Scientist: The target is a TraR/DksA family transcriptional regulator from Kribbella, and the binder is a nanobody. Both are numbered sequentially along the chains shown.

Target sequence: MTTDVGRTQHASEPEARQRLEHERNSRLTQLRAIEDGAPHTEDELQPAHTASIQRVLEEIDSAGQRLAHGSYGTCKRCRRAVPVERLEILPYVALCVACQERAI

Starting nanobody sequence, the first parent sequence: QVQLQESGGGLVQPGGSLRLSCIASGRTFSIDVMGWFRQVPGKERTFVSGIGLSDGSTYYVNSVKGRFTISRDRAKNTVYLQMNSLKPEDTAVYYCAAYDPGTMADYWGQGTQVTVSS

Modelled complex:
């Protein structure tokens, strides 16, 4: 039973899972388009863009693990709830705004 | 490094409209989300609206749904917040925000004052 330790009470698990899957599919589509050569920015920018997309995919996978273990929606650093509005737009994020700012 | 510059704030009567703009510059290619927060003195910044730059999905806090519309102009690296049917409780400093997963950082503009009063 992982229901109480670190578990978020803001977004339902099915809704969060659906948002994470949507974000994942969107990023996989972006990577496939880059690999097929469709979008054309400067060559020096394409590796950084690809790396950023891959970073998001890693964060989505990590968020999925937190959802499975019942800690989704809890700030990884301060253990307070991440505001539901932040999770709606950044479903993969692990930190609240305050802790994210201190990590810089 | 990302810089955000807001514009469009001002004084307006209840029921009026304003359109906020936020121009992003610098290394903007990896920004994943842009949006708006607002802050009343003595209180924390609170989310207003956001737009996902990968798929164009839009998000709103319940108190502004139906009155505010977020949109983007990809060619100009600009996000807009159209604020209609403004109420005194919408009075705040509005901040543009962006999240860049490449740097794992939130970026903020300097804020623009919106005042709704008779």
């Amino acid at each position: 039973m992982t229901t109480d330790v670190g578990r978020t009470q803001h977004a339902s698990e099915p809704e969060a899972r659906q948002r994470l899957e949507h974000e994942r599919n969107s990023r996989l589509t972006q990577l496939r388009a880059i690999e097929d050569g469709a979008p054309h920015t400067e060559d020096e920018l394409q590796p950084a863009h690809t790396a950023s997309i891959q970073r998001v995919l890693e964060e989505i996978d990590s968020a999925g693990q937190r959802l499975a273990h019942g800690s989704y929606g809890t700030c990884k650093r301060c253990r307070r709830a991440v505001p539901v509005e932040r999770l709606e737009i950044l479903p993969y994020v692990a930190l609240c705004v305050a802790c994210q700012e201190r990590a810089i | 490094q990302v810089q955000l510059q807001e514009s469009g704030g001002g004084l307006v009567q209840p029921g009026g409209s304003l359109r906020l703009s936020c121009i992003a510059s610098g290394r903007t290619f990896s920004i994943d989300v842009m949006g708006w927060f607002r802050q009343v003195p003595g209180k924390e910044r609170t989310f207003v609206s956001g737009i996902g730059l990968s798929d164009g999905s839009t998000y709103y806090v319940n108190s502004v749904k139906g009155r505010f519309t977020i949109s983007r102009d990809r060619a100009k690296n600009t996000v807009y917040l159209q604020m209609n049917s403004l109420k005194p409780e919408d009075t705040a400093v509005y901040y543009c925000a962006a999240y860049d997963p490449g740097t794992m950082a939130d970026y903020w503009g300097q804020g623009t004052q919106v005042t709704v009063s008779s």

Every structure and every binding outcome discussed here is computed from modeled complexes of the two chains; none is measured. The first variant carries G to K at position 52, in CDR2. What happens?

Colleague: It is a better predicted binder, so it becomes the parent sequence. G52 has no steady contact with the target. K52 forms a salt bridge with the target's E23, and its side chain hydrogen-bonds to the backbone of I89 while also lying against that residue. The likely reason is charge: a lysine suits an acidic neighbor.

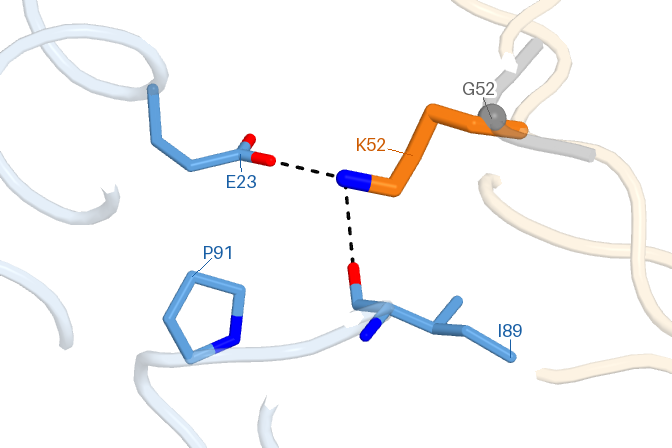
The G to K mutation at position 52, with the old side chain in gray, the new one in orange and the target's E23, I89 and P91 in blue. Dashes in these pictures mark polar contacts in a single prediction; the discussion ignores those that don't recur across predictions.

Scientist: The next variant has two mutations, F to E at position 29 in CDR1 and K to H at position 52. How does it fare?

Colleague: It is predicted to bind worse, and the parent sequence stays. F29 rests on the target's Q46, A48 and H49, whereas E29 only grazes L45 and H49. H52 keeps hydrogen bonds to E23 and to the backbone of I89, but the salt bridge is gone, perhaps because histidine is mostly uncharged near neutral pH. The two effects can't be separated here.

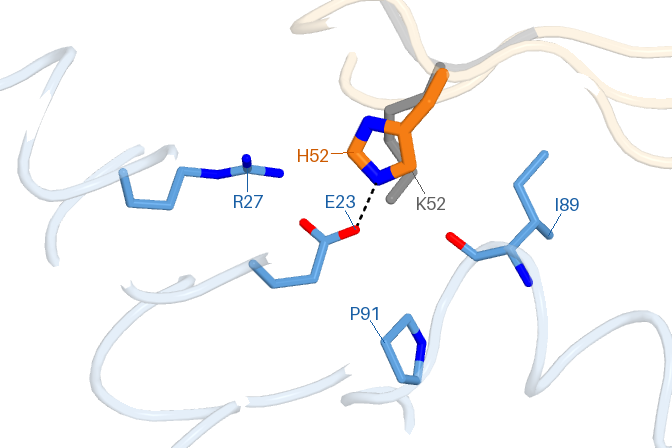
The K to H mutation at position 52, with the target's E23, R27, I89 and P91.

Scientist: What if position 29 changes alone, from F to Y?

Colleague: Predicted binding is about the same, so the parent sequence is kept. Y29 still touches the target's A48 but no longer Q46 or H49. Tyrosine is aromatic like phenylalanine, which may be why so little changes.

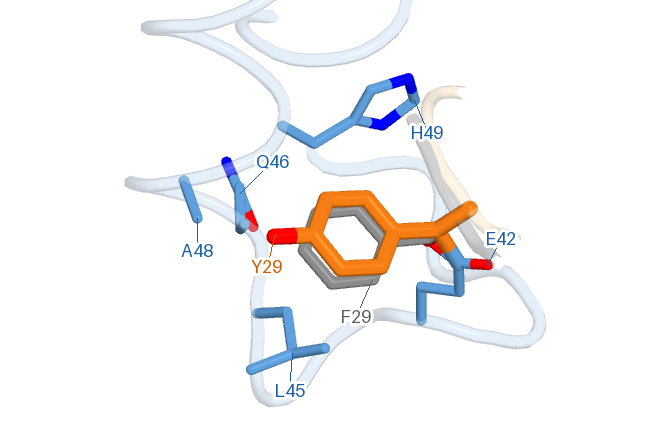
The F to Y mutation at position 29, with the target's E42, L45, Q46, A48 and H49.

Scientist: Now two tyrosines change together: Y to I at position 59 in CDR2, and Y to K at position 99 in CDR3.

Colleague: This variant is computed to be highly unfavorable, and it is set aside. In the parent sequence, Y59 lies against the target's E88 and I89, and Y99 against L90, Y92 and V93. Neither replacement can be placed reliably in the model, so its contacts say little. One plausible factor is the loss of two aromatic rings from a largely greasy surface, but the mutations aren't tested apart.

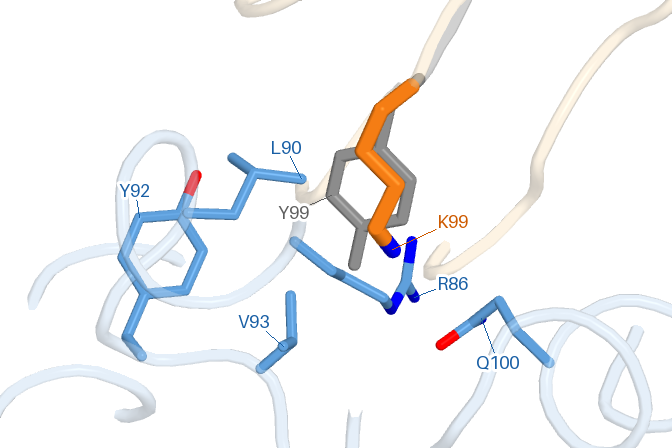
The Y to K mutation at position 99, with the target's R86, L90, Y92, V93 and Q100.

Scientist: Back to position 29, this time F to T, a small polar residue.

Colleague: There is again no real change in predicted binding, and the parent sequence stands. T29 only brushes the target's A48 and H49, so most of the phenylalanine's contact is lost at little predicted cost. That suggests this edge of the interface contributes modestly.

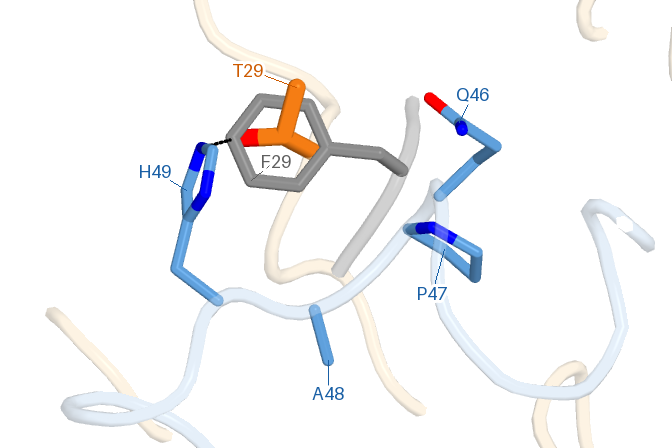
The F to T mutation at position 29, with the target's Q46, P47, A48 and H49.

Scientist: The next variant combines Y to F at position 99 with G to L at position 102, both in CDR3.

Colleague: Together they are predicted to improve binding, and this variant becomes the parent sequence. F99 still covers the target's L90 and Y92, though not V93. G102 hardly meets S52, while L102 rests on A51 and S52 and its backbone hydrogen-bonds to R55. The binder's D32 loses a hydrogen bond to Y92. Extra nonpolar contact from the leucine may help, but the pair shares the credit.

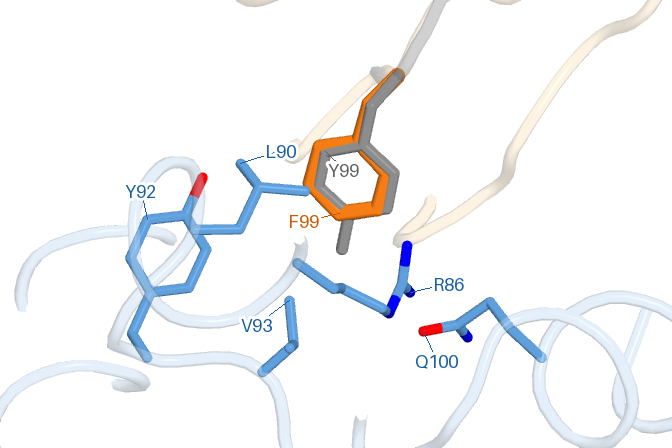
The Y to F mutation at position 99, with the target's R86, L90, Y92, V93 and Q100.

Scientist: Does position 99 need a ring, or just something greasy? Here F99 becomes I, alone.

Colleague: Predicted binding is far weaker, so F99 stays. I99 keeps its contact with the target's L90 but loses Y92. Since isoleucine is also nonpolar, the missing aromatic ring is the likelier explanation. D32 regains its hydrogen bond to Y92, which evidently doesn't compensate.

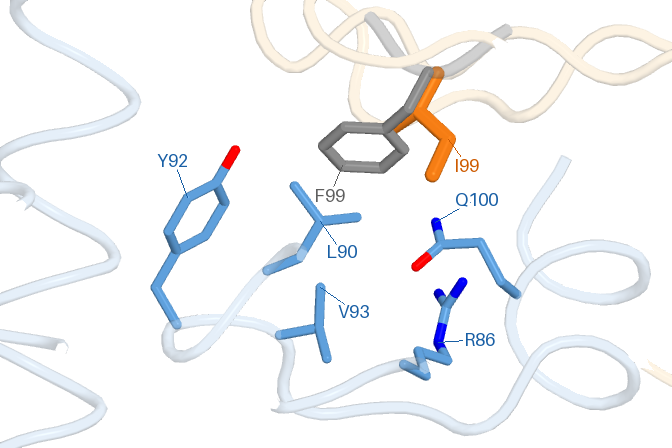
The F to I mutation at position 99, with the target's R86, L90, Y92, V93 and Q100.

Scientist: Further along CDR3, M to R at position 104 is paired with A to L at position 105.

Colleague: The pair is predicted to impair binding, and the parent sequence remains. M104 lies against the target's R55 and E59. R104 gains a salt bridge with E59 but sits near the like-charged R55, which may offset it. The backbone hydrogen bond from position 104 to Q100 survives. A105 touches I104 on the target, and L105 makes only faint contacts around it. Which mutation does the harm is unresolved.

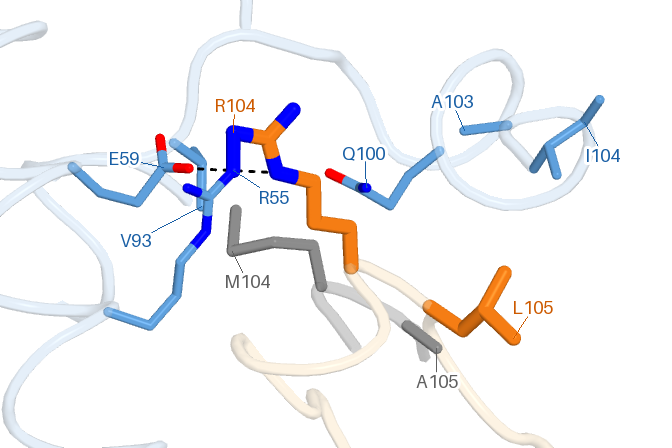
The M to R mutation at position 104 and the A to L mutation at position 105, with the target's R55, E59, V93, Q100, A103 and I104.

Scientist: And T to D at position 103, on its own?

Colleague: That is a better predicted binder and the new parent sequence. The contacts don't explain why: neither T103 nor D103 has a steady one with the target. Elsewhere, F99 gains contact with the target's Q100 and D32 recovers its hydrogen bond to Y92, but L102 loses its backbone hydrogen bond to R55.

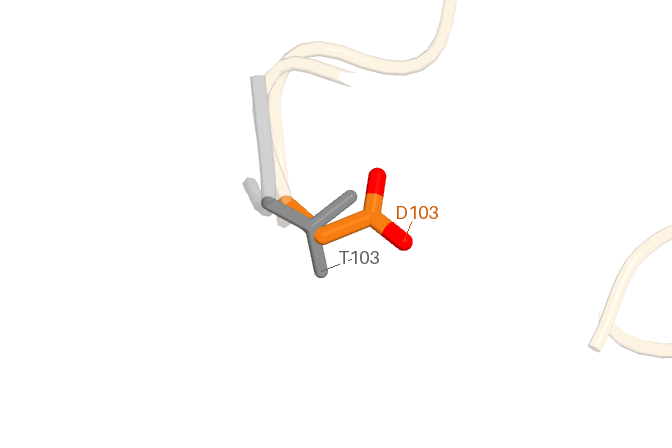
The T to D mutation at position 103, where no target residue is close enough to be drawn.

Scientist: In CDR2, D55 becomes S. Does its partner matter?

Colleague: Apparently not much, as the variant is predicted to bind about equally well. The parent sequence is unchanged. D55 hydrogen-bonds to the target's H22, and S55 has no steady contact, so that polar link seems to add little.

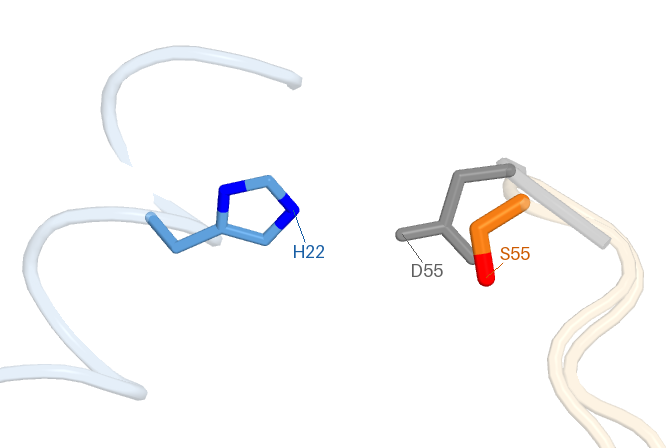
The D to S mutation at position 55, with the target's H22.

Scientist: Two CDR3 mutations come next: F to D at position 99 and D to G at position 106.

Colleague: The variant is a far poorer predicted binder and isn't carried forward. F99 covers the target's L90, Y92, V93 and Q100. D99 keeps L90, hydrogen-bonds to Q100 and takes up a salt bridge with R86, the residue D106 normally pairs with. G106 has no side chain to hold that pairing. A small acid probably can't replace an aromatic ring on this nonpolar patch, though the loss of D106 may contribute.

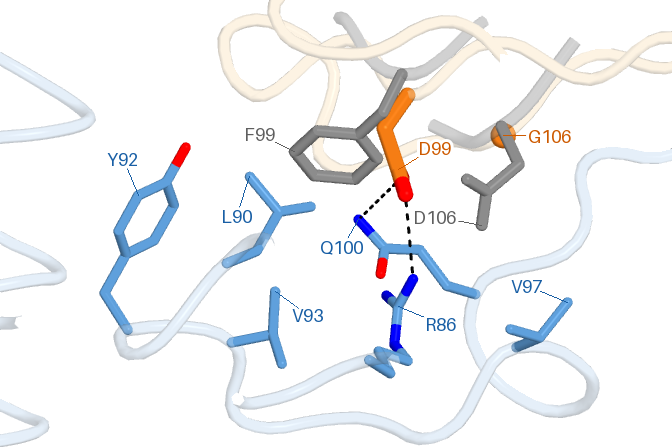
The F to D mutation at position 99 and the D to G mutation at position 106, with the target's R86, L90, Y92, V93, V97 and Q100.

Scientist: K to H at position 52 returns, now with P to M at position 101 in CDR3.

Colleague: Predicted binding is weaker, and K52 is retained. The lysine's salt bridge with the target's E23 gives way to a hydrogen bond, and its link to the I89 backbone disappears. M101 keeps P101's contact with V56 and adds S52. The losses at position 52 fit the result better, but the variant doesn't isolate them.

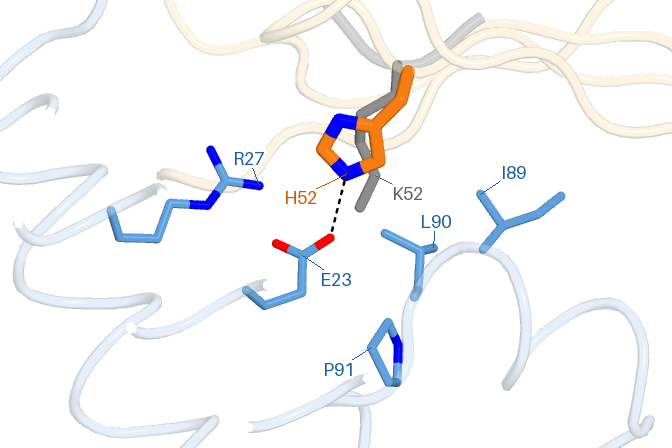
The K to H mutation at position 52, with the target's E23, R27, I89, L90 and P91.

Scientist: Suppose position 52 keeps its positive charge, K to R, while F99 becomes S.

Colleague: This one is computed to be strongly unfavorable, so the parent sequence holds. R52 preserves the salt bridge with the target's E23 and the hydrogen bond to the I89 backbone. S99, by contrast, only skims L90, losing Y92, V93 and Q100. The small polar serine is the likelier culprit, although arginine isn't tested alone.

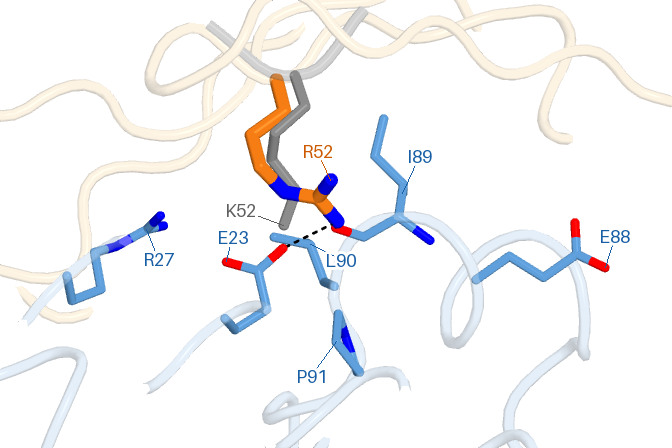
The K to R mutation at position 52, with the target's E23, R27, E88, I89, L90 and P91.

Scientist: Next, S to D at position 30 in CDR1 goes with D to P at position 106 in CDR3.

Colleague: The pair is predicted to bind much worse, and the parent sequence stays. S30 scarcely meets the target's S52, and D30 has no steady contact. P106 touches V97 and E101 but can't form D106's salt bridge with R86. The whole modeled pose also shifts, pulling F29 off A48 and H49, so no single cause can be assigned.

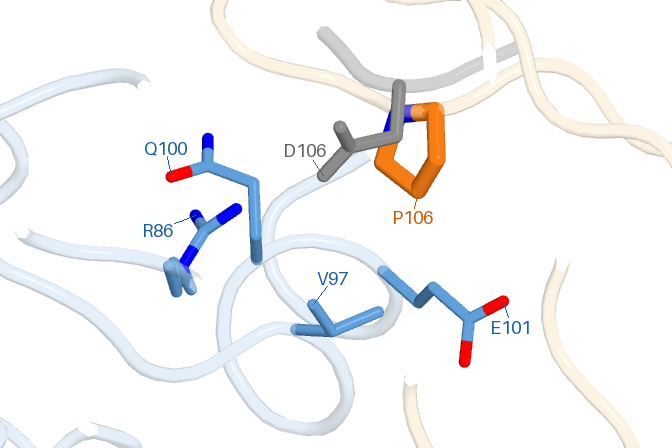
The D to P mutation at position 106, with the target's R86, V97, Q100 and E101.

Scientist: D to S at position 55 comes back, joined by L to W at position 53, also in CDR2.

Colleague: The combination is a better predicted binder and becomes the parent sequence. Because D55S alone makes little difference, the gain points to W53, or to the two acting together. Yet neither W53 nor S55 has a steady target contact. Small gains appear elsewhere, with D32 touching the target's L90, F47 touching I89 and P101 touching Y92, but they don't clearly explain the result.

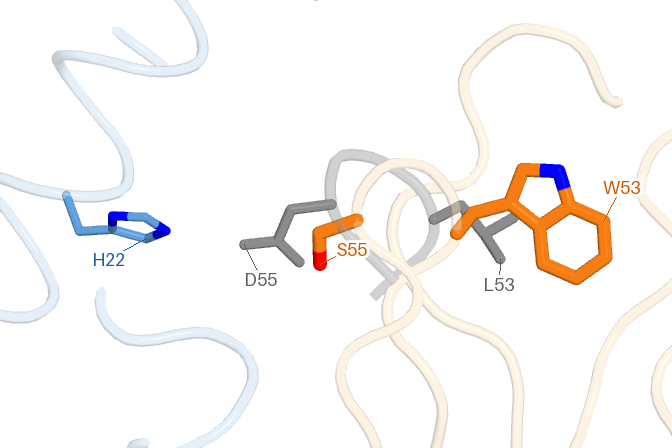
The D to S mutation at position 55 and the L to W mutation at position 53, with the target's H22.

Scientist: What about K to N at position 52 with S to G at position 55?

Colleague: It is predicted to bind worse, leaving the parent sequence in place. N52 just brushes the target's E23 and I89, giving up the salt bridge and the backbone hydrogen bond. Asparagine is shorter and uncharged, which probably matters. Position 55 has no steady contact before or after, though its share remains untested.

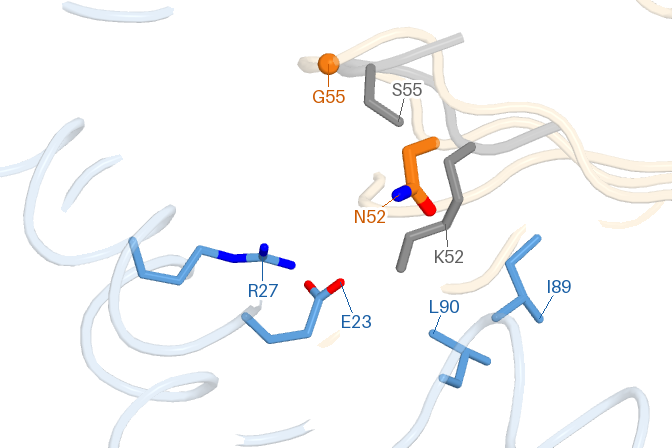
The K to N mutation at position 52 and the S to G mutation at position 55, with the target's E23, R27, I89 and L90.

Scientist: Now V to Y at position 33 in CDR1, along with A to R at position 105 in CDR3.

Colleague: Together they are predicted to improve binding, and the variant replaces the parent sequence. Y33 rests on the target's I89 and L90, just as V33 does. A105 lightly meets Q100, and R105 lightly meets I104. The larger aromatic side chain may cover the nonpolar pair better, but the listed contacts barely change and the credit is shared.

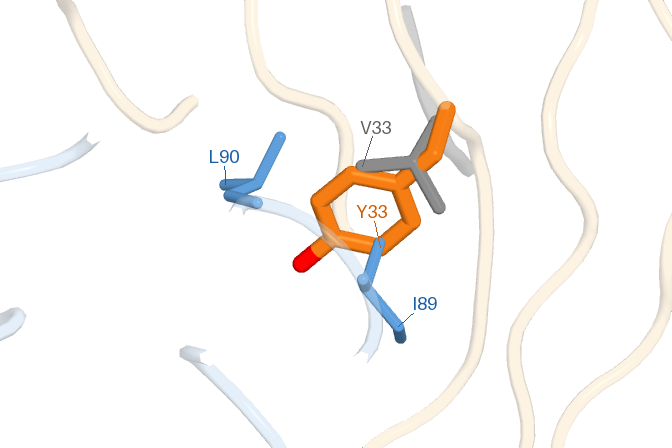
The V to Y mutation at position 33, with the target's I89 and L90.

Scientist: Where does that leave the best design?

Colleague: That last variant is the overall best, with far stronger predicted binding than the starting nanobody.

Final nanobody sequence: QVQLQESGGGLVQPGGSLRLSCIASGRTFSIDYMGWFRQVPGKERTFVSGIKWSSGSTYYVNSVKGRFTISRDRAKNTVYLQMNSLKPEDTAVYYCAAFDPLDMRDYWGQGTQVTVSS

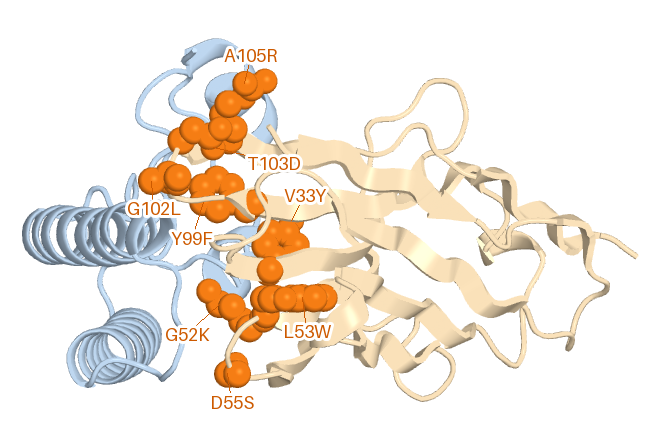
The whole final complex, with the target in pale blue, the binder in pale orange and the side chains that differ from the start as orange spheres.

Scientist: So what does this target want from a binder?

Colleague: Above all, the predictions favor an aromatic residue at position 99, against the target's L90, Y92, V93 and Q100. Y and F both serve, while I alone is far worse, and K, D and S all appear in far poorer variants. At position 52 they favor a lysine, long and positive, reaching E23 and the I89 backbone. H and N accompany weaker predictions, and R remains unresolved.

An acid at position 106 looks worth keeping for its salt bridge with R86, since both variants without it fall sharply, though each carries a second mutation. Nonpolar side chains also fit at position 102, near A51 and S52, and at position 104, near R55 and E59, with less certainty because those mutations came in pairs. Aromatic residues at positions 33 and 59 suit the surface around I89, with the same caution.

Positions 29 and 55 are more forgiving: F, Y and T are nearly equivalent at the first, D and S at the second. D103 is favored on its own and W53 probably helps, but neither has a contact that explains it. What the predictions warn against most is giving up the ring at position 99, then trading away the charge at position 52.